Residue replacements in a nanobody against an HscB homolog

The target was the co-chaperone protein HscB homolog from Azotobacter vinelandii. Its site was a mostly helical surface, with a hydrophobic patch bordered by charged residues and a loop.

Target sequence: MGNASHFALFDLEPDFRLDQDRLAVRYRELVRRVHPDRFAGAPEREQRLALEEAARLNEAYQTLKSPSQRARYLLSLQGEELSQETTVQDPAFLMQQMELREELQELQDSADLAGVARFKRRLVQDQEQLNEGFAACWADPRRRDEAERLARRMQFLDKLFAEVRQLEERLDD

Starting nanobody: QVQLVESGGGMVQPGGSLRLSCAASGFSLRSSYMSWVRRAPGKGPEWVSTINPKGSKTSYADSVKGRFTISRDNAKNTLYLQMNSLKPEDTALYYCARIGDGLDPEDDIHWGQGTQVTVSS

The two are predicted to dock like this:
């Protein structure tokens, strides 16, 4: 189960840094082999197995394609589970959560669409910095506590970014 | 719906004491990490203290260690901050905060409106 899971499906070594183009090419090759059109004349069981494999490939691809999901997946392969205790031992992150949530609430209350766009650009920059930070920490096994803290920040920013996009859509409506 | 209501703030002279309370509703305090956070005029939030669900582990910012004590009464669904030897630097709006998982899209950090503490001679 460990290192032979999602990465192995795409003939990749487990690592945060990966070749996105190779991942996409390998995914397309594998999905084509199990595409429903190839099994249209097959027995019902074979059609069902192909659909199940396609779903499995898609789940693995979506996990590895996303930096935040990839980071969480890598930590899970090492037997580490993200926990609330790691979060509460990071006061700077707790304060960041409060500041970002307050700022988003203010933008919503004032319906400031231009402010939402600026906030979104800042989140993209923060996401990029976290991705590079995680990559560096993951390369050093002695920095796994730091890698776990960064993975939590990455997950939070993804969640916040989704909420910002929803707000942007409501205000631009 | 999570609600947190802070109380017990006020004006006090340097060296004095206050006890803050935080009444929680919409969730069980027993299952949550809780923190006190403060915001001085014109400044961003500053973490003060955290307590685990059982109340057996606490942590404090260096600036308040030895002077402030966080505690909880899970039966009353209430969090407390005992503040002793208060200094003018402790003047701030004090919030209690429920620490979310961060991994669950529906489990956010929550805080109340805060209670004002003013330390002046």
């Amino acid at each position: 189960m460990g290192n032979a899971s999602h990465f192995a499906l795409f003939d990749l070594e487990p690592d945060f840094r990966l070749d996105q183009d190779r991942l996409a090419v390998r995914y397309r090759e594998l999905v084509r082999r199990v595409h429903p059109d190839r099994f249209a004349g097959a027995p019902e069981r074979e059609q069902r197995l192909a659909l199940e494999e396609a779903a499995r490939l898609n789940e693995a691809y979506q996990t590895l394609k996303s930096p935040s999901q990839r980071a969480r997946y890598l930590l899970s392969l090492q037997g580490e589970e993200l926990s609330q205790e790691t979060t509460v031992q990071d006061p700077a992150f707790l304060m960041q959560q409060m500041e970002l949530r307050e700022e988003l609430q203010e933008l919503q209350d004032s319906a400031d669409l231009a402010g939402v766009a600026r906030f979104k650009r800042r989140l993209v920059q923060d996401q990029e910095q976290l991705n590079e930070g995680f990559a560096a920490c993951w390369a050093d096994p002695r920095r796994r506590d730091e890698a776990e803290r960064l993975a939590r920040r990455m997950q939070f920013l993804d969640k916040l970014f989704a909420e910002v996009r929803q707000l942007e859509e409501r205000l631009d409506d | 719906q999570v609600q947190l209501v802070e109380s017990g703030g006020g004006m006090v002279q340097p060296g004095g004491s206050l006890r803050l309370s935080c009444a929680a509703s919409g969730f069980s305090l027993r299952s949550s990490y809780m923190s006190w956070v403060r915001r001085a005029p014109g400044k961003g939030p500053e973490w003060v203290s955290t307590i685990n669900p059982k109340g057996s582990k606490t942590s404090y910012a260096d600036s308040v260690k030895g002077r402030f004590t966080i505690s909880r009464d899970n039966a009353k669904n209430t969090l407390y901050l005992q503040m002793n030897s208060l200094k003018p630097e402790d003047t701030a709006l004090y919030y209690c905060a429920r620490i979310g998982d961060g991994l669950d899209p529906e489990d956010d950090i929550h805080w109340g409106q805060g209670t004002q503490v003013t330390v002046s001679s």

Numbering is sequential along each chain rather than by an antibody scheme. All structures and binding effects described here were computed, not measured.

At the start, the nanobody's framework covered target Met95 and Met98, while its third binding loop, CDR3, reached target Arg72, Arg152 and Lys159. Each variant was made from, and compared with, the best design so far, called the parent.

1. Binder leucine 103, which lay in CDR3 against target Arg72, Leu82 and Gln155, was changed to tryptophan. Predicted affinity increased, and this variant became the parent. Trp103 packed against target Arg72, Ala151, Arg152 and Gln155, with a backbone hydrogen bond to Arg72. Its broad ring probably covered these side chains better, outweighing losses that included the salt bridge from binder Asp101 to target Arg152.

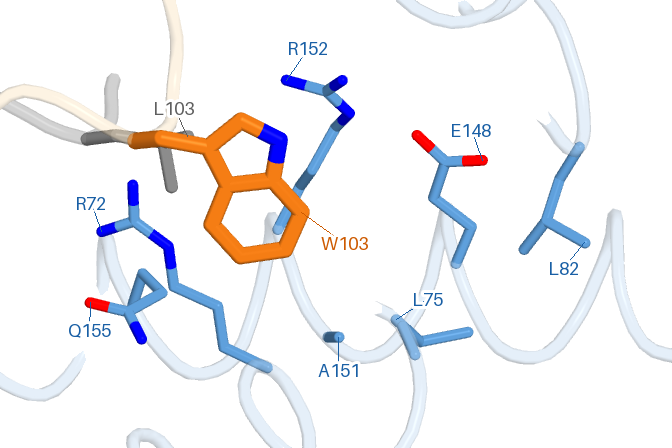
Leucine 103 (gray) to tryptophan (orange), with target residues in blue, including Arg72, Ala151, Arg152 and Gln155. Each close-up shows one of several predicted models, with close polar atoms joined by dashes; a bond that most other predictions lack is treated as absent in the text.

2. This variant changed tryptophan 103 to aspartate and isoleucine 109 to alanine. The tryptophan had rested by target Arg72 and Arg152, and the isoleucine, also in CDR3, on Leu94 and Gln97. The predicted effect was negative, so the parent stayed. The nanobody shifted, leaving Asp103 without a steady partner, while Ala109 made a backbone hydrogen bond to target Gln97. Lost nonpolar surface at either position could have been responsible.

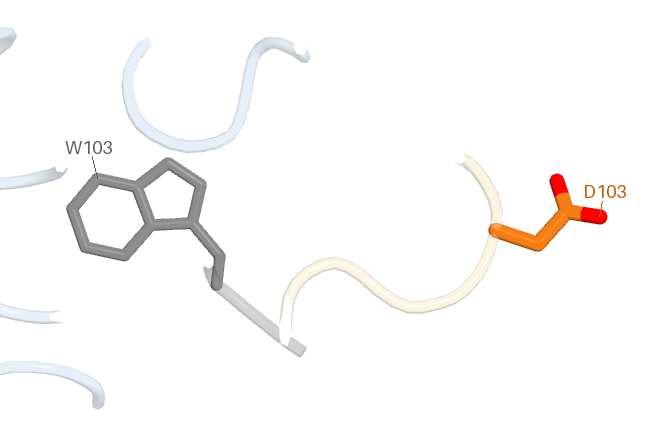
Tryptophan 103 to aspartate, with the parent overlaid on the new pose and no target residue near enough to draw.

3. Isoleucine 99 to leucine was paired with tryptophan 103 to aspartate. Ile99, in CDR3, had touched target Thr87 and Leu94. A large predicted loss followed, and neither replacement was kept. The nanobody sat differently, with Leu99 grazing target Leu51 and Asp103 making no lasting contact. Removing the ring was the more drastic chemical change, though this pair could not apportion the loss.

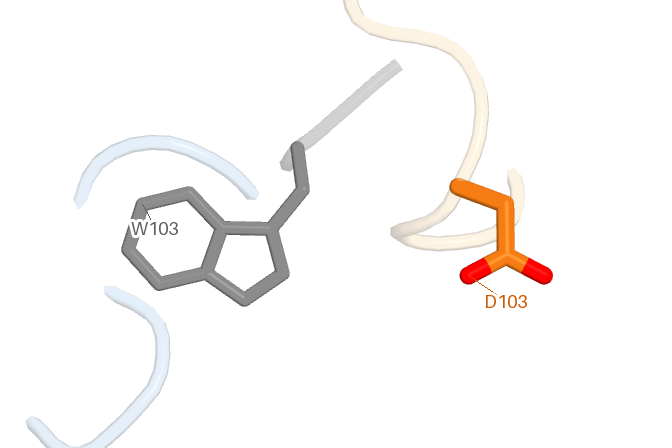
Tryptophan 103 to aspartate, with the parent superimposed on the new pose and no target residue within drawing range.

4. Tyrosine 33 to arginine accompanied tryptophan 103 to aspartate. Tyr33, in CDR1, had leaned on target Val88. Predicted affinity was about unchanged, and the parent was retained. In a different pose, Arg33 formed a salt bridge with target Asp37, outside the original site, while Asp103 again lacked a partner. The new arrangement may have offset the missing ring.

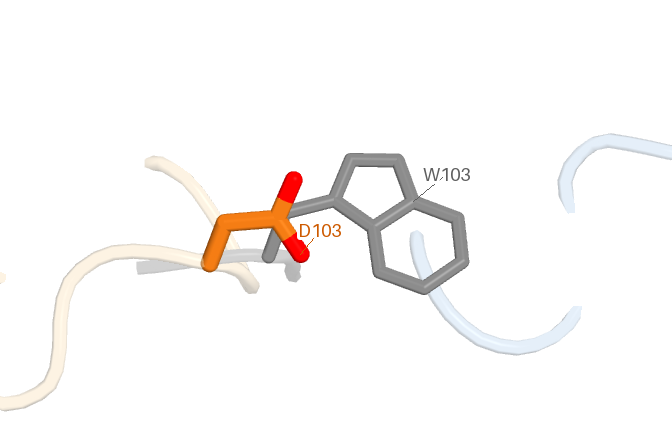
Tryptophan 103 to aspartate, with the parent laid over the new pose and no target residue close enough to show.

5. Proline 105, a CDR3 residue with a backbone hydrogen bond to target Lys159, was changed to tyrosine. The predicted effect was neutral, and proline stayed. Tyr105 only brushed Lys159, but binder Ile99 and Asp101 gained contacts with the target's loop, which may have balanced the lost bond.

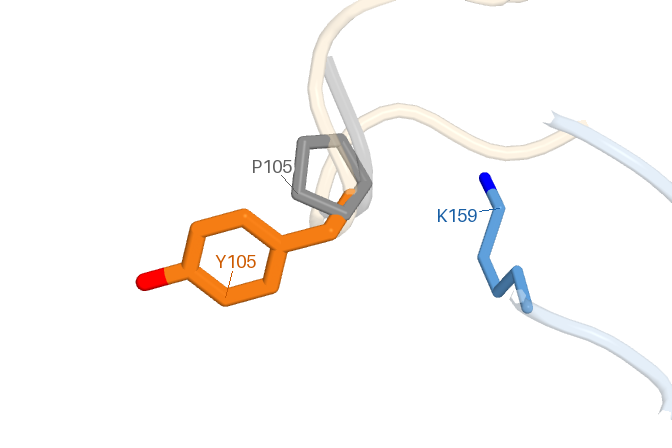
Proline 105 to tyrosine, beside target Lys159.

6. In CDR2, lysine 57 was changed to arginine. The lysine had lain against target Glu85 in a salt bridge. Predicted affinity hardly moved, leaving the parent in place. Arg57 preserved that interaction, suggesting that either positive side chain served. A regained salt bridge between binder Asp101 and target Arg152 brought no evident benefit.

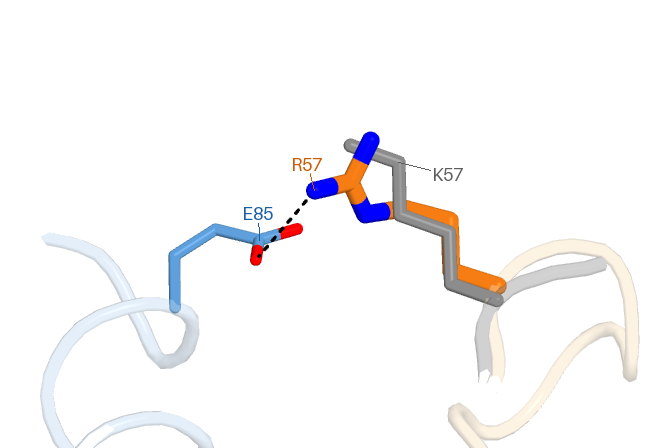
Lysine 57 to arginine, beside target Glu85.

7. Tryptophan 103 to aspartate was next made alone, removing the ring from target Arg72, Ala151, Arg152 and Gln155. This was expected to reduce affinity greatly, and it was dropped. The nanobody took a different pose, with Asp103 near the like charge of target Asp37. Despite its arginines, the original patch apparently favored broad packing over a small negative group.

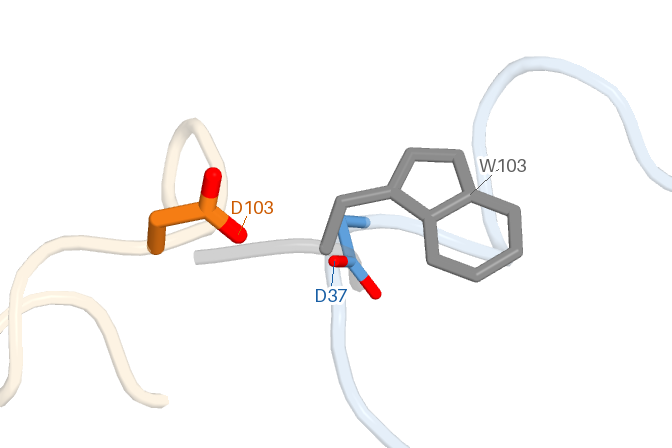
Tryptophan 103 to aspartate near target Asp37, with the parent overlaid on the new pose.

8. Tyrosine 33 to aspartate came with glycine 100 to proline. Tyr33 had contacted target Val88, and Gly100, in CDR3, had skimmed Thr87. A slight predicted gain made this the new parent. Asp33 lightly touched target Thr87, as Pro100 did Gln97. Binder Asp107 gained a backbone hydrogen bond to target Lys159, while binder Asp101 lost its own to Arg152. Proline may have stiffened CDR3, but neither replacement was tested alone.

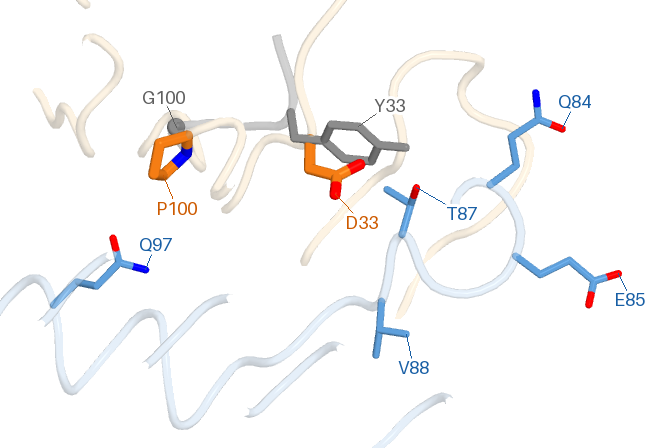
Tyrosine 33 to aspartate and glycine 100 to proline, with target Glu85, Thr87, Val88 and Gln97.

9. At the ends of CDR3, alanine 97 was changed to threonine and isoleucine 109 to phenylalanine. Ala97 had made no regular contact, whereas Ile109 had met target Leu94, Gln97 and Met98. Predicted affinity decreased, and both were discarded. Thr97 reached target Met98, and Phe109 lay against Phe93, Leu94, Gln97 and Phe156. This added packing did not explain the loss, although binder Asp108 now approached target Glu163, a possible repulsion.

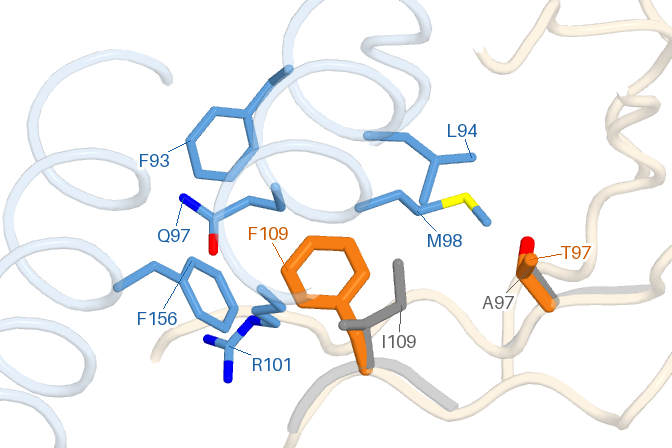
Isoleucine 109 to phenylalanine and alanine 97 to threonine, among target Phe93, Leu94, Gln97, Met98 and Phe156.

10. Glycine 102 to serine and glutamate 106 to aspartate both altered CDR3. Gly102 had marginal contact with target Arg152 and Gln155, and Glu106 with Lys159. The predicted effect was positive, and both were carried forward. Ser102 settled against Arg152, while Asp106 still only grazed Lys159. The serine's packing was a plausible cause, but the shorter acidic side chain could also have contributed.

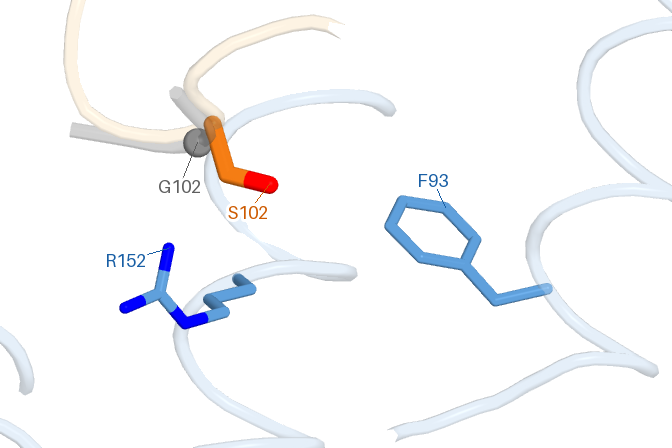
Glycine 102 to serine, with target Phe93 and Arg152.

11. Isoleucine 99 to glutamate was combined with tryptophan 103 to leucine. Ile99 had touched target Leu94, and Trp103 had spanned Arg72, Leu82, Ala151, Arg152 and Gln155. The result was a predicted loss, so the parent stood. In a shifted pose, Glu99 kept Leu94 and added a hydrogen bond to target Gln97 and a salt bridge to Arg152. Leu103 retained the backbone bond to Arg72 but packed only against Leu82. The polar gains probably could not repay the lost ring or the cost of partly burying a charge.

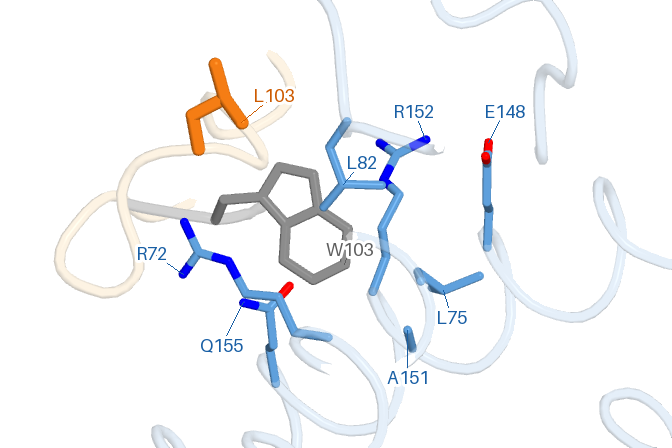
Tryptophan 103 to leucine, among target Arg72, Leu82, Ala151, Arg152 and Gln155.

12. This variant changed threonine 58 to glutamate and serine 102 to tryptophan. Thr58, in CDR2, had no stable partner, and Ser102 had rested on target Arg152. The pair was expected to reduce affinity and was not adopted. Glu58 stayed unengaged, while Trp102 reached target Thr87, Gln97 and Arg152. Binder Ile109 lost target Gln97, and binder Trp111 lost Glu102. The bulky ring may have disturbed existing packing, though the added charge could also have mattered.

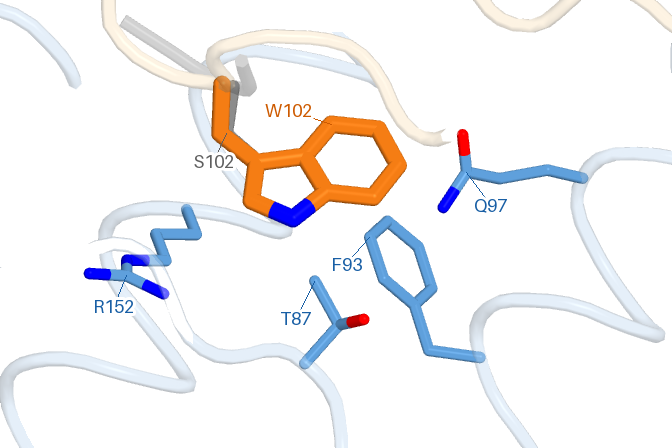
Serine 102 to tryptophan, with target Thr87, Phe93, Gln97 and Arg152.

13. Tryptophan 103 to aspartate and isoleucine 109 to alanine were repeated on the current parent. Trp103 had occupied the patch by target Arg72, and Ile109 had covered Leu94, Gln97 and Met98. Predicted affinity decreased sharply, and the parent remained. The nanobody shifted, with Asp103 just reaching target Ser83 and Ala109 making only a backbone hydrogen bond to Gln97. Binder Ser102 and Asp107 also lost their recently acquired contacts, perhaps explaining the steeper loss than in variant 2.

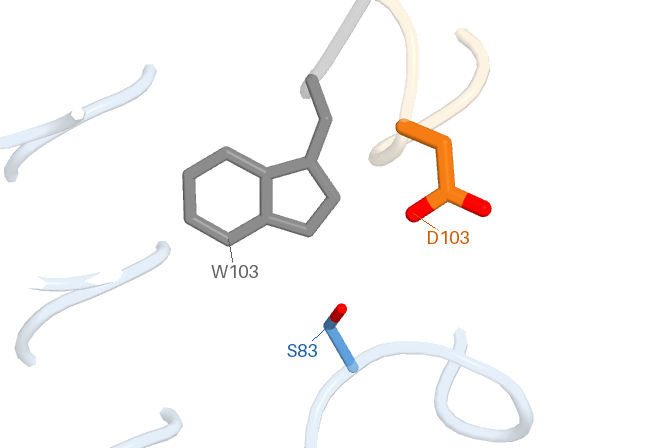
Tryptophan 103 to aspartate near target Ser83, with the parent overlaid on the new pose.

14. Proline 105 to glutamate and aspartate 107 to glutamate replaced CDR3 residues that both made backbone hydrogen bonds to target Lys159. The predicted effect was negative, and neither was kept. Those bonds survived, but binder Trp103 lost target Leu82, and CDR2 rearranged its contacts with the target's loop. Longer, more flexible side chains may have loosened CDR3, although the contacts gave no clear explanation.

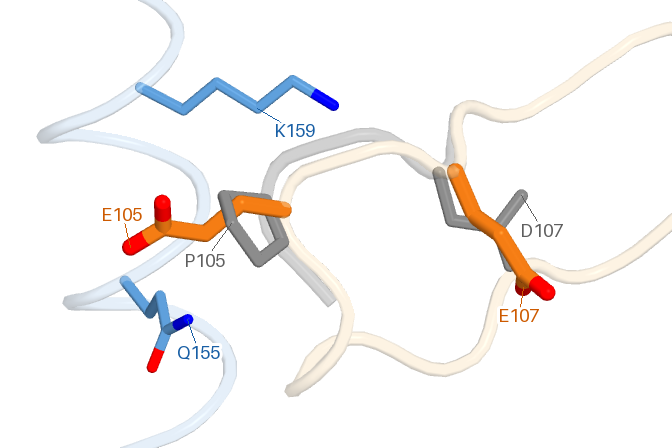
Proline 105 to glutamate and aspartate 107 to glutamate, with target Gln155 and Lys159.

The best design was variant 10, with a large predicted gain over the start and a confidently modelled interface. It carried tyrosine 33 to aspartate, glycine 100 to proline, glycine 102 to serine, leucine 103 to tryptophan and glutamate 106 to aspartate.

Final nanobody: QVQLVESGGGMVQPGGSLRLSCAASGFSLRSSDMSWVRRAPGKGPEWVSTINPKGSKTSYADSVKGRFTISRDNAKNTLYLQMNSLKPEDTALYYCARIPDSWDPDDDIHWGQGTQVTVSS

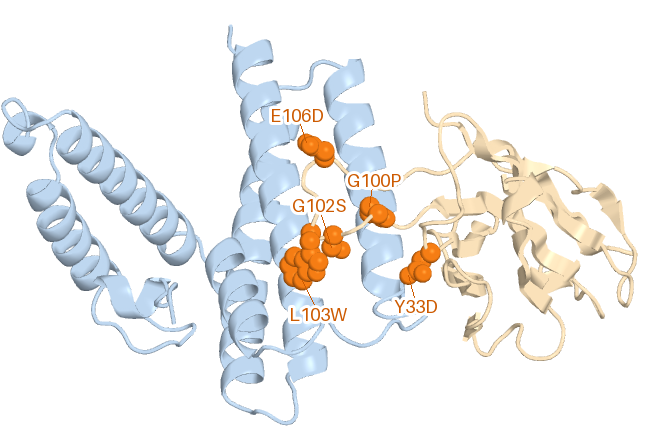
The final complex, with the target pale blue, the nanobody pale orange and side chains that differ from the start as orange spheres.

The predictions most clearly favored a large aromatic side chain at binder position 103, against target Arg72, Leu82, Ala151, Arg152 and Gln155. They also favored designs with a small serine at 102, beside target Arg152, and isoleucines at 99 and 109, on target Leu94. Binder Pro105 and Asp107 held target Lys159 through backbone hydrogen bonds, and either lysine or arginine suited position 57.

Other supporting positions were never varied. Binder Val37, Pro45, Trp47 and Trp111 supplied nonpolar cover around target Met95 and Met98, while binder Arg39 and Asp108 formed salt bridges with target Glu102 and Arg101, respectively.

The predictions generally disfavored shrinking position 103, especially to aspartate. Less certainly, because these replacements came in pairs, they argued against alanine or phenylalanine at 109, tryptophan at 102, and glutamate at 99, 105 or 107. Extra contacts alone did not ensure a predicted gain, particularly when existing packing was lost.